# Reworking a nanobody against a MORN repeat-containing protein

The target is a MORN repeat-containing protein from Myxococcaceae, and the binder is a nanobody of 118 residues. Residues are numbered sequentially along each chain shown.

Target sequence: MKRVPRGELSYDADDGLTYFEGEPFTGIARGEFIDGTLESEAEFREGLLWGHSRAWHGNGALAEEADYFQDVKHGVSREWSPEGVLQEETECEYGIVLSKRKWDEKGTLVEEYRLKETDSAYERLLQSRKVYGPSSA

Starting nanobody: QVQLVESGGGLVQAGGSLRLSCAASGSISNVIEMGWYRQAPGKERELVAAIYISGGRTYYADSVKGRFTISRDNAKNTVYLQMNSLKPEDTAVYYCAAFEDGGILEYWGQGTQVTVSS

Predicted complex (target, then binder):
């Protein structure tokens, strides 16, 4: 699996793909802080975010973790403070948020969202499942 | 914030064609999906077609498959709806929409009237 510095990748706004040396990138993009320590890792397939992503704070603590399907979040994502306190947890399917919870620095739940069948996003979720889900073949 | 400007609506005979355009501007870097919805008088707004910004994947309501095509001009940040073989039941106000934050944030245009006469 190819590991490439993020600064060597280029994003083409015309087709929405990320390239390495003129080709749609497949591999792991690695970002570093100025001191060379790991800032981020993201898995790409054919120029799109696809697979696992992680990012770290400057102090080395995990800052973010997410799963992607073809450039959109698909699975559970989480964000943490530099002190390791969970601040946000989001569940997505094909880029559509099913649920989201946010906590303050003391770990108190301060926001909660859940997709309802009456939301416009629910219709889009159903269509995305129809097109991209396991039964779409 | 995202601003959406629709154009291309009008009056057309059944069997005819129209092309709708939606130009997006503002803070669009976080928009993940754009699409077209329509609302006829006395009916709920319904999805017509949508396109993902990355990768260009599309989906359509069953009632328009094979007749309507959504596409995107990446350089102009513009989404189009080519509507062919129009029917009187396609008569509606057509709205462009853009979505970010996993669909939690929605932006809507003012709408453009499409009227299909028999």
């Amino acid at each position: 699996m190819k590991r490439v510095p993020r600064g060597e990748l280029s994003y083409d706004a015309d087709d929405g793909l990320t390239y390495f040396e003129g080709e749609p990138f497949t591999g792991i993009a690695r970002g570093e802080f100025i001191d060379g320590t790991l800032e981020s890792e993201a898995e790409f397939r054919e120029g799109l975010l696809w697979g696992h992503s992680r990012a770290w704070h400057g102090n080395g603590a995990l800052a973010e973790e997410a799963d992607y399907f073809q450039d959109v979040k698909h699975g559970v994502s989480r964000e943490w403070s530099p002190e390791g306190v969970l601040q946000e947890e989001t569940e997505c399917e094909y880029g559509i948020v099913l649920s989201k919870r946010k906590w303050d620095e003391k770990g108190t739940l301060v926001e909660e969202y859940r997709l309802k069948e009456t939301d416009s996003a629910y219709e889009r979720l159903l269509q995305s499942r129809k097109v991209y889900g396991p039964s779409s073949a | 914030q995202v601003q959406l400007v629709e154009s291309g609506g009008g009056l057309v005979q059944a069997g005819g064609s129209l092309r709708l355009s939606c130009a997006a501007s503002g803070s669009i870097s976080n928009v993940i999906e754009m699409g077209w919805y329509r609302q006829a008088p006395g009916k709920e707004r319904e999805l017509v077609a949508a396109i993902y910004i990355s990768g260009g994947r599309t989906y359509y309501a069953d009632s328009v498959k094979g007749r309507f095509t959504i596409s995107r001009d990446n350089a102009k940040n513009t989404v189009y709806l080519q509507m062919n073989s129009l029917k009187p039941e396609d008569t509606a106000v057509y709205y462009c929409a853009a979505f970010e934050d996993g669909g939690i944030l929605e932006y809507w245009g003012q709408g453009t009237q499409v009227t299909v006469s028999s």

Everything below, structures and outcomes alike, was computed by a structure prediction model; none of it has been tested in the laboratory.

1. The first design carried I28T/S54R, one mutation in CDR1 and one in CDR2. It was a far better predicted binder than the starting nanobody, and both mutations were carried forward. Residue 28 had no steady contact with the target before or after. At position 54, the serine had hydrogen-bonded to the target's D71, while the arginine packed against D71 and formed a salt bridge with it. The binding pose also shifted, bringing the binder's I32 against the target's V72, and Y52 and R57 against V131. The likeliest contributor is R54, whose positive charge suits the acidic D71, but the two mutations were not separated.

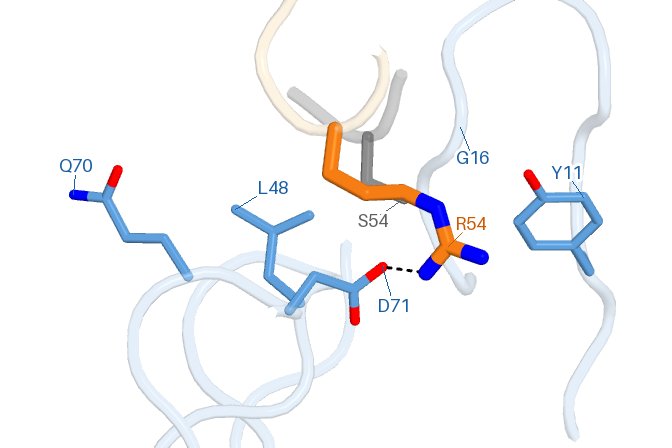
Close-up of S54R near the target's Y11, G16, L48, Q70 and D71, with the old side chain in gray, the new one in orange and the target's residues in blue. Each close-up shows one of several predicted models, with close polar atoms joined by dashes; a bond that most other predictions lack is treated as absent in the text.

2. Next came R57L/I104F, pairing a CDR2 mutation with one in CDR3. Predicted binding was far weaker than that of the working design, which stayed as it was. R57 had hydrogen-bonded to the target's Q70 and packed on V131 and Y132; L57 packed on F69 and Y132 and could not replace the hydrogen bond. F104 still sat against V97 and Y113, as I104 had, but lost its contact with K100. Leucine's lack of polarity may have hurt at position 57, though the phenylalanine could share the blame.

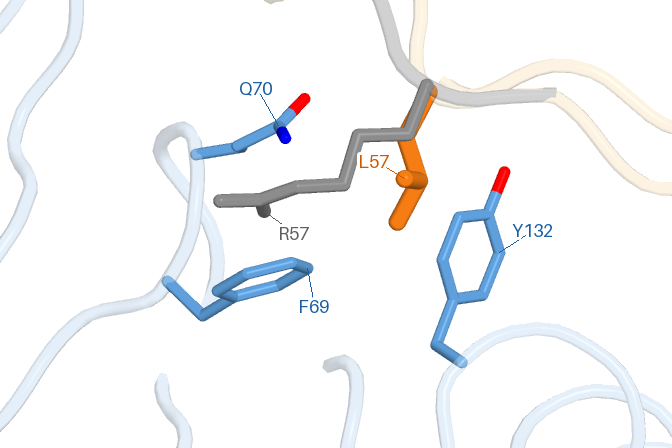
Close-up of R57L beside the target's F69, Q70 and Y132, with the old binder laid onto the new pose.

3. R57I tested the same CDR2 position alone. The predicted effect was strongly negative, and the mutation was dropped. In the working design, R57 reached Q70 through a hydrogen bond and lay against V131 and Y132 of the target. The model gave no dependable placement for the isoleucine variant, so its new contacts cannot be described. As with leucine, the change removed a charged side chain able to hydrogen-bond, a plausible reason for the loss.

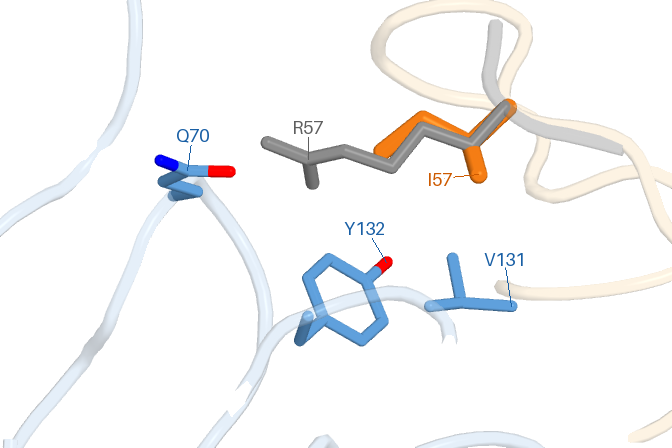
Close-up of R57I beside the target's Q70, V131 and Y132, with the variant laid onto the earlier design's pose.

4. Y59A/E106R combined a truncation at the edge of CDR2 with a charge reversal in CDR3. It was predicted to be severely damaging, so neither mutation was kept. Y59 had packed on the target's Q127 and V131, and E106 had hydrogen-bonded to S120. Alanine offers much less surface than tyrosine, and arginine replaces a negative charge with a positive one. Either change could have contributed, but no reliable pose was available to show how.

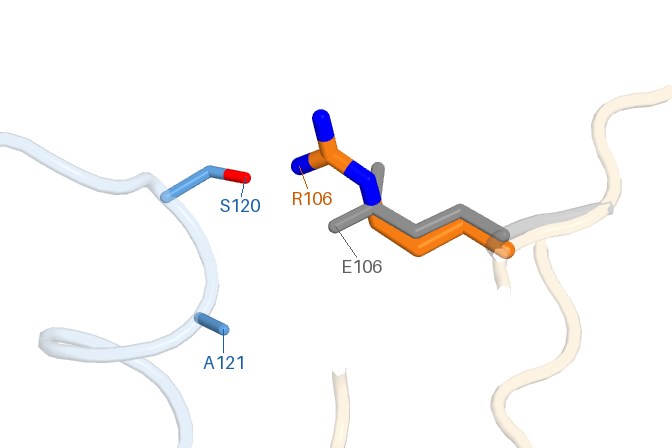
Close-up of E106R near the target's S120 and A121, with the variant laid onto the earlier design's pose.

5. E106L revisited that CDR3 position without any other mutation. It was a far poorer predicted binder, and the glutamate stayed. E106 had been hydrogen-bonding to the target's S120, which leucine's nonpolar side chain cannot do. Losing that polar partner is a reasonable explanation, but the leucine variant's own contacts could not be modelled with confidence.

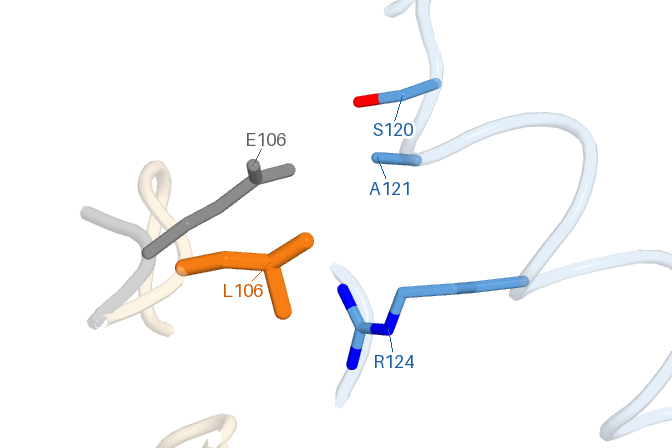
Close-up of E106L near the target's S120, A121 and R124, with the variant laid onto the earlier design's pose.

6. Y59T/G103E changed CDR2 and CDR3 together. Predicted binding was stronger, and both mutations joined the working design. Y59 had packed on Q127 and V131 of the target; T59 instead hydrogen-bonded to Q127. G103 had made only slight contact with G95 and V97, whereas E103 formed a salt bridge with K100. That pairing of opposite charges may have helped, but the threonine's share is unknown. The hydrogen bond between the binder's E106 and the target's S120 disappeared here, so that contact was not essential to a favorable prediction.

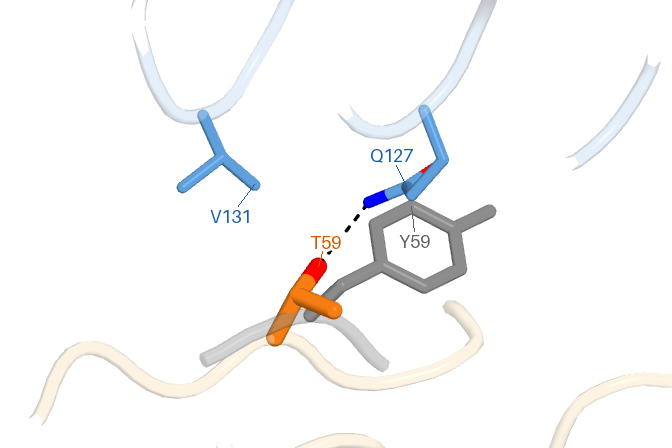
Close-up of Y59T beside the target's Q127 and V131.

7. The pair I32T/Y52H altered one residue in CDR1 and one in CDR2. The design was expected to bind far less well, and the working design was retained. I32 had packed on the target's V72 and G95, while T32 made no steady contact. Y52 had packed on V131, but H52 only grazed V72 and Y132. The pose shifted too, and gains elsewhere, including a salt bridge from the binder's D62 to the target's K130, did not compensate. Reduced nonpolar contact at both positions is the simplest reading, with no way to divide the loss between them.

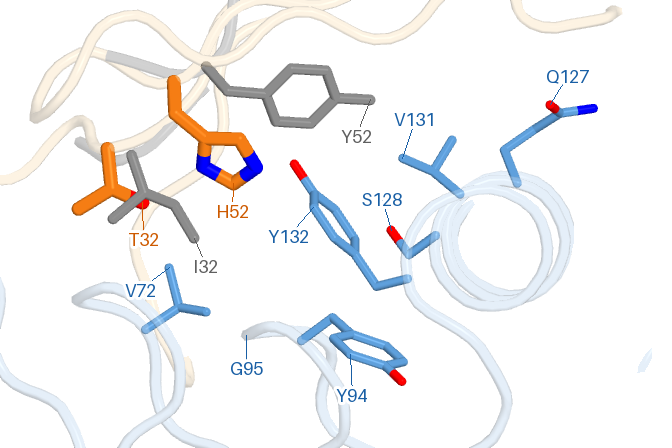
Close-up of Y52H and I32T around the target's V72, Y94, G95, Q127, S128, V131 and Y132.

8. V31I, in CDR1, added a little nonpolar bulk. It was predicted to be tolerated, with essentially no change in binding, and the working design kept its valine. Neither V31 nor I31 made a steady contact with the target. A small change between two similar side chains away from the interface would be expected to matter little.

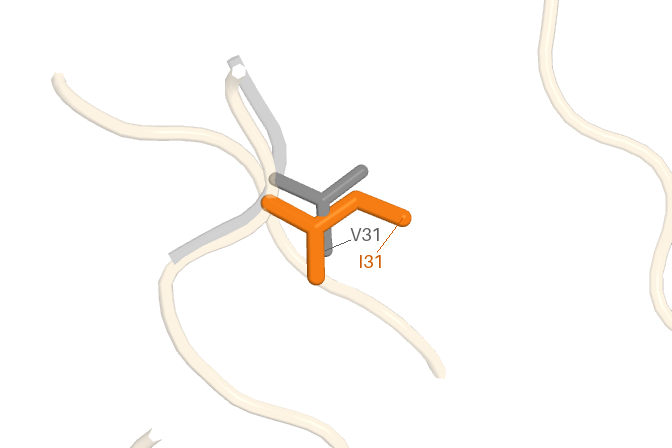
Close-up of V31I, where no target residue lies close enough to be drawn.

9. D101Y/G102E replaced two neighboring residues in CDR3. The predicted effect was strongly negative, and both originals remained. D101 had packed on the target's V72 and K73 and hydrogen-bonded to the backbone of K73. Y101 instead packed on G95, I96 and R124 and hydrogen-bonded to R124. At position 102, the glycine's backbone-to-backbone hydrogen bond with G95 was lost, although E102 gained a salt bridge with K73. The pose shifted, and the binder's I32 and Y52 lost their contacts with V72, G95 and V131. Removing the acidic D101 from beside K73 may have contributed, but the pair does not isolate it.

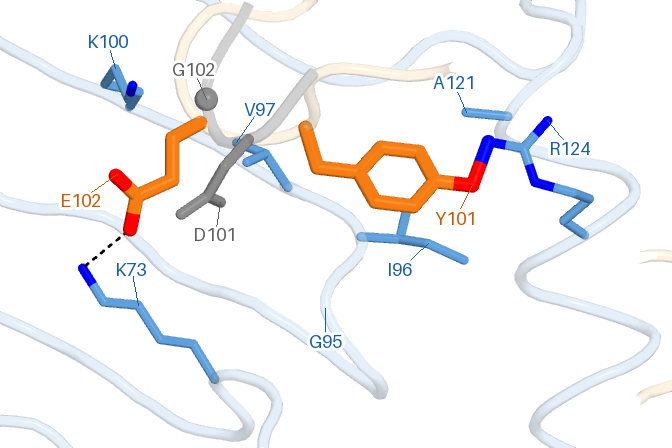
Close-up of D101Y and G102E near the target's K73, G95, I96, V97, K100, A121 and R124, with the old binder laid onto the new pose.

10. T59I/E100L made CDR2 and CDR3 less polar. Predicted binding was about the same, and neither mutation was carried forward. T59 had hydrogen-bonded to the target's Q127; I59 packed against it instead. Residue 100 made only slight contact with G95 as either glutamate or leucine. Elsewhere, Y52 gained a hydrogen bond to S128, while E103 lost its salt bridge with K100. These exchanges may have roughly balanced, and the pair was tolerated as a whole.

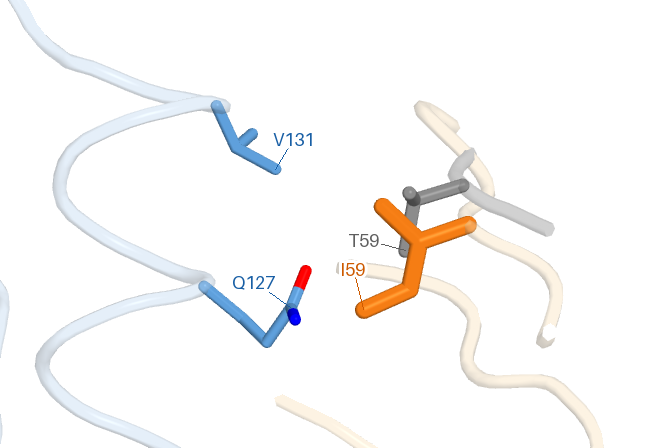
Close-up of T59I beside the target's Q127 and V131.

11. Y52T/T59S put smaller side chains at two CDR2 positions. It was a poorer predicted binder, so the working design held its place. Y52 lost its packing on the target's V131, leaving T52 with only a faint contact with Y132. T59's hydrogen bond to Q127 gave way to a light touch from S59 on Q127 and V131. New contacts from R54 to Y11 and G16, and from E106 to S120, did not offset the change. Losing tyrosine's large surface could account for part of the decline, though both mutations weakened local contacts.

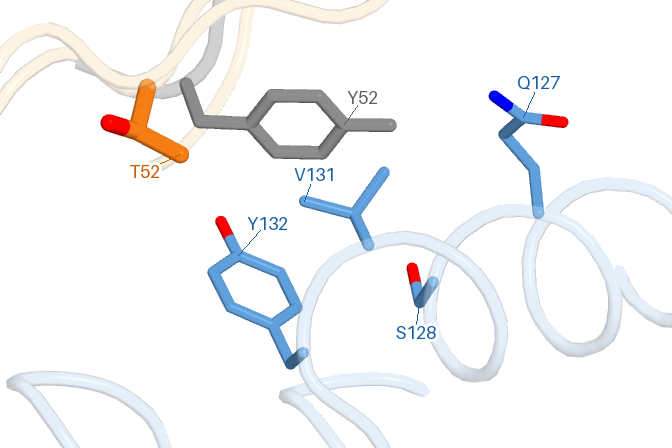
Close-up of Y52T near the target's Q127, S128, V131 and Y132.

12. D101E lengthened an acidic side chain in CDR3 while keeping its charge. Even so, it was predicted to be highly damaging, and D101 was retained. The aspartate had packed on the target's V72 and K73 and hydrogen-bonded to K73's backbone. No trustworthy pose emerged for the glutamate, so its contacts are unknown. Since the charge was unchanged, the extra length is the likelier problem.

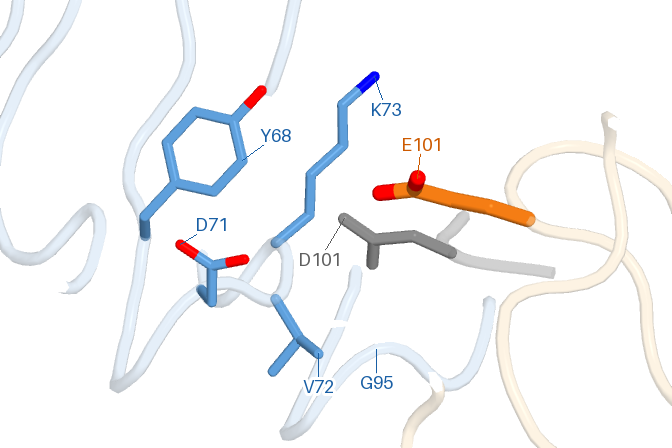
Close-up of D101E near the target's Y68, D71, V72, K73 and G95.

13. R57W/D101Y placed aromatic side chains in CDR2 and CDR3. Predicted binding fell sharply, and neither mutation was adopted. R57 had packed on the target's V131 and Y132, while D101 had touched V72 and K73 and hydrogen-bonded to the latter's backbone. The replacements had no dependable modelled pose. Both mutations removed charge and added aromatic bulk, so a poor match at either position is possible, and the contacts cannot say which mattered more.

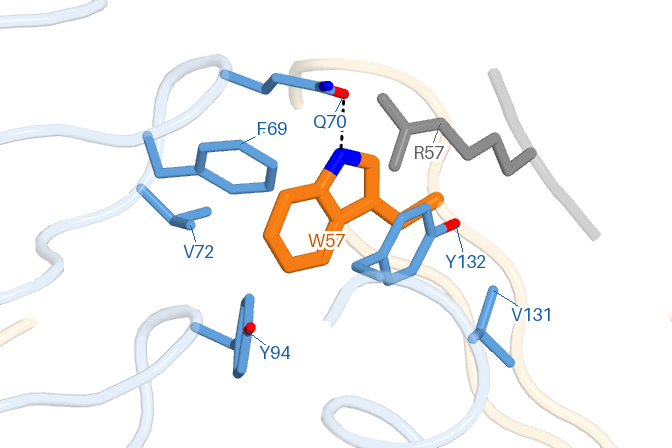
Close-up of R57W near the target's F69, Q70, V72, Y94, V131 and Y132.

14. G55V gave a CDR2 glycine a nonpolar side chain. The mutation was predicted to be advantageous, and it entered the working design. G55 had made no steady contact with the target, whereas V55 packed on Q70 and Y132. The neighboring R54 also gained packing on V72, while G102 lost a backbone hydrogen bond to K100. With only one mutation made, the gain belongs to G55V, and the added nonpolar surface is a likely reason.

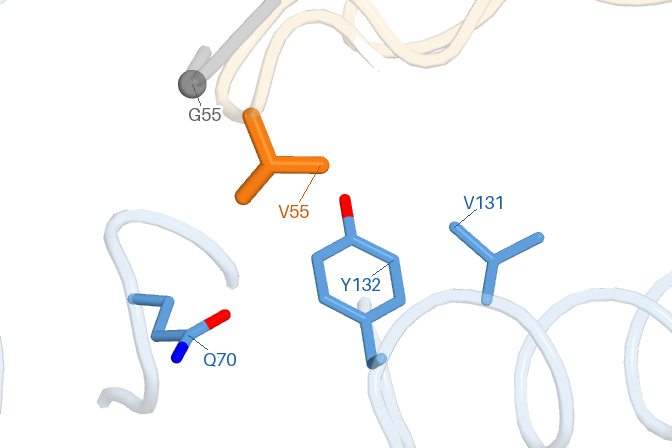
Close-up of G55V beside the target's Q70, V131 and Y132.

15. R54Q/D101E changed two charged positions, one in CDR2 and one in CDR3. The design was predicted to bind much more weakly, and both mutations were rejected. R54 had held D71 through a salt bridge and a hydrogen bond to its backbone, while also packing on D71 and V72. Glutamine is polar but uncharged, so it cannot form that salt bridge. D101E had already been strongly unfavorable alone, however, and without a reliable pose the cost of R54Q cannot be judged.

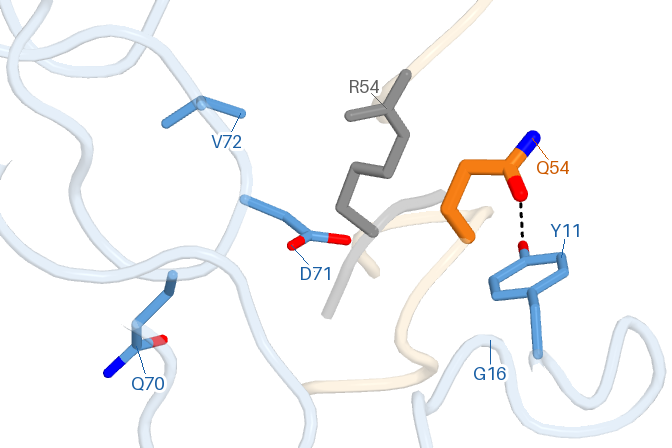
Close-up of R54Q near the target's Y11, G16, Q70, D71 and V72.

16. Y52R/D101N again joined a CDR2 mutation to one in CDR3. It was expected to hurt binding, and the working design did not change. R52 gave up Y52's packing on the target's V131 for contacts with Y132 and a hydrogen bond to Q70's backbone. N101 kept D101's packing on V72 and K73 and its hydrogen bond to K73's backbone, and added one to D71's backbone. Even so, asparagine lacks the negative charge that suits nearby K73. That loss may have mattered, as may the missing contact with V131.

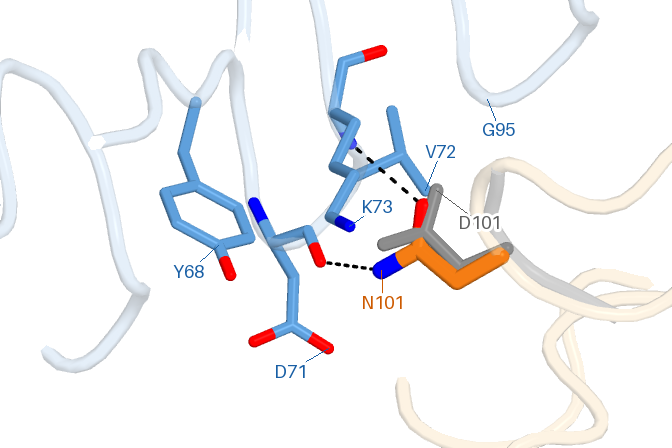
Close-up of D101N near the target's Y68, D71, V72, K73 and G95.

17. T59K/F99Q introduced a longer, charged side chain in CDR2 and a polar one in CDR3. The result was a weaker predicted binder, and neither mutation was kept. T59 had only brushed the target's Q127; K59 packed on it and hydrogen-bonded to S128 and to R124's backbone. F99's packing on R124 became a hydrogen bond from Q99. The pose shifted, costing I32's contact with G95, Y52's with V131 and R54's packing on D71. Those losses may outweigh the new polar contacts, but they cannot be assigned to one mutation.

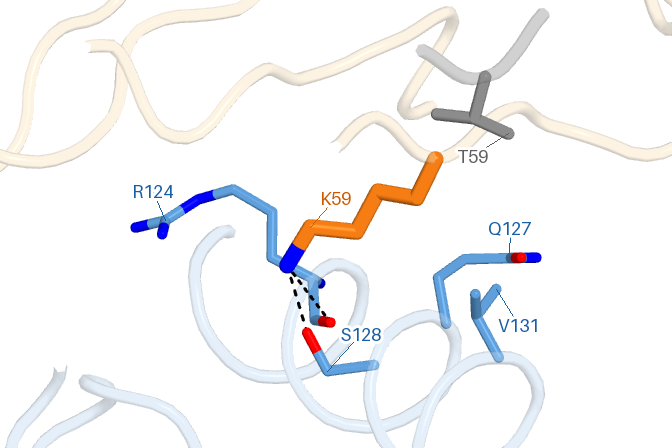
Close-up of T59K near the target's R124, Q127, S128 and V131.

18. R54K/F99Q kept a positive charge in CDR2 and repeated the CDR3 mutation. The predicted effect was strongly negative, leaving the working design unchanged. K54 preserved the salt bridge with the target's D71 but lost R54's packing on D71 and V72 and its hydrogen bond to D71's backbone. Q99 again hydrogen-bonded to R124 in place of F99's packing. The pose moved, and Y52 and V55 lost their contacts with V131, Q70 and Y132. Charge alone may not replace arginine's fuller set of contacts, although F99Q could also have contributed.

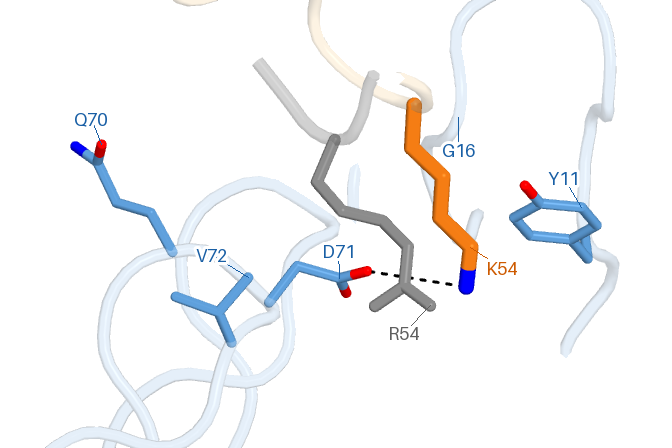
Close-up of R54K near the target's Y11, G16, Q70, D71 and V72.

The best design overall was therefore the one completed by G55V. It carries I28T, S54R, G55V, Y59T and G103E, and its predicted binding is far stronger than that of the starting nanobody.

Final nanobody: QVQLVESGGGLVQAGGSLRLSCAASGSTSNVIEMGWYRQAPGKERELVAAIYIRVGRTTYADSVKGRFTISRDNAKNTVYLQMNSLKPEDTAVYYCAAFEDGEILEYWGQGTQVTVSS

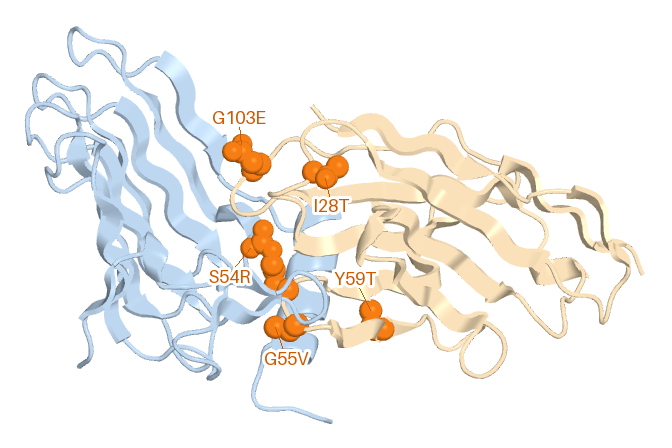
The whole final complex, with the target in pale blue, the binder in pale orange and the side chains that differ from the starting design shown as orange spheres.

What this target wants, according to the predictions, is a binder that matches its charges and covers the nonpolar patches between them. In CDR2, position 54 favors arginine, which pairs with the target's acidic D71. Lysine and glutamine fared badly there, but only alongside other mutations. Position 55 favors valine over glycine, position 57 favors arginine over isoleucine, and leucine and tryptophan also failed at 57 in paired designs. Tyrosine is the safest choice at position 52: histidine, threonine and arginine all lost its packing on V131, though each came with a second mutation.

In CDR3, position 101 calls for an aspartate beside K73, since even glutamate was strongly unfavorable. Position 106 favors glutamate over leucine, although its hydrogen bond to S120 is absent from the final design, so the reason remains uncertain. Glutamate at 103 can pair with K100, but its benefit was never separated from Y59T. Keeping F99 against R124 and I32 against V72 and G95 also looks prudent, again on evidence from paired mutations.

Position 59 appears more flexible: threonine was part of an improved design, and isoleucine part of an equivalent one. The predictions advise most clearly against giving up the arginine at 57, lengthening the acid at 101 or putting leucine at 106. More broadly, a new contact is no guarantee of a better binder if it shifts the pose and costs established ones.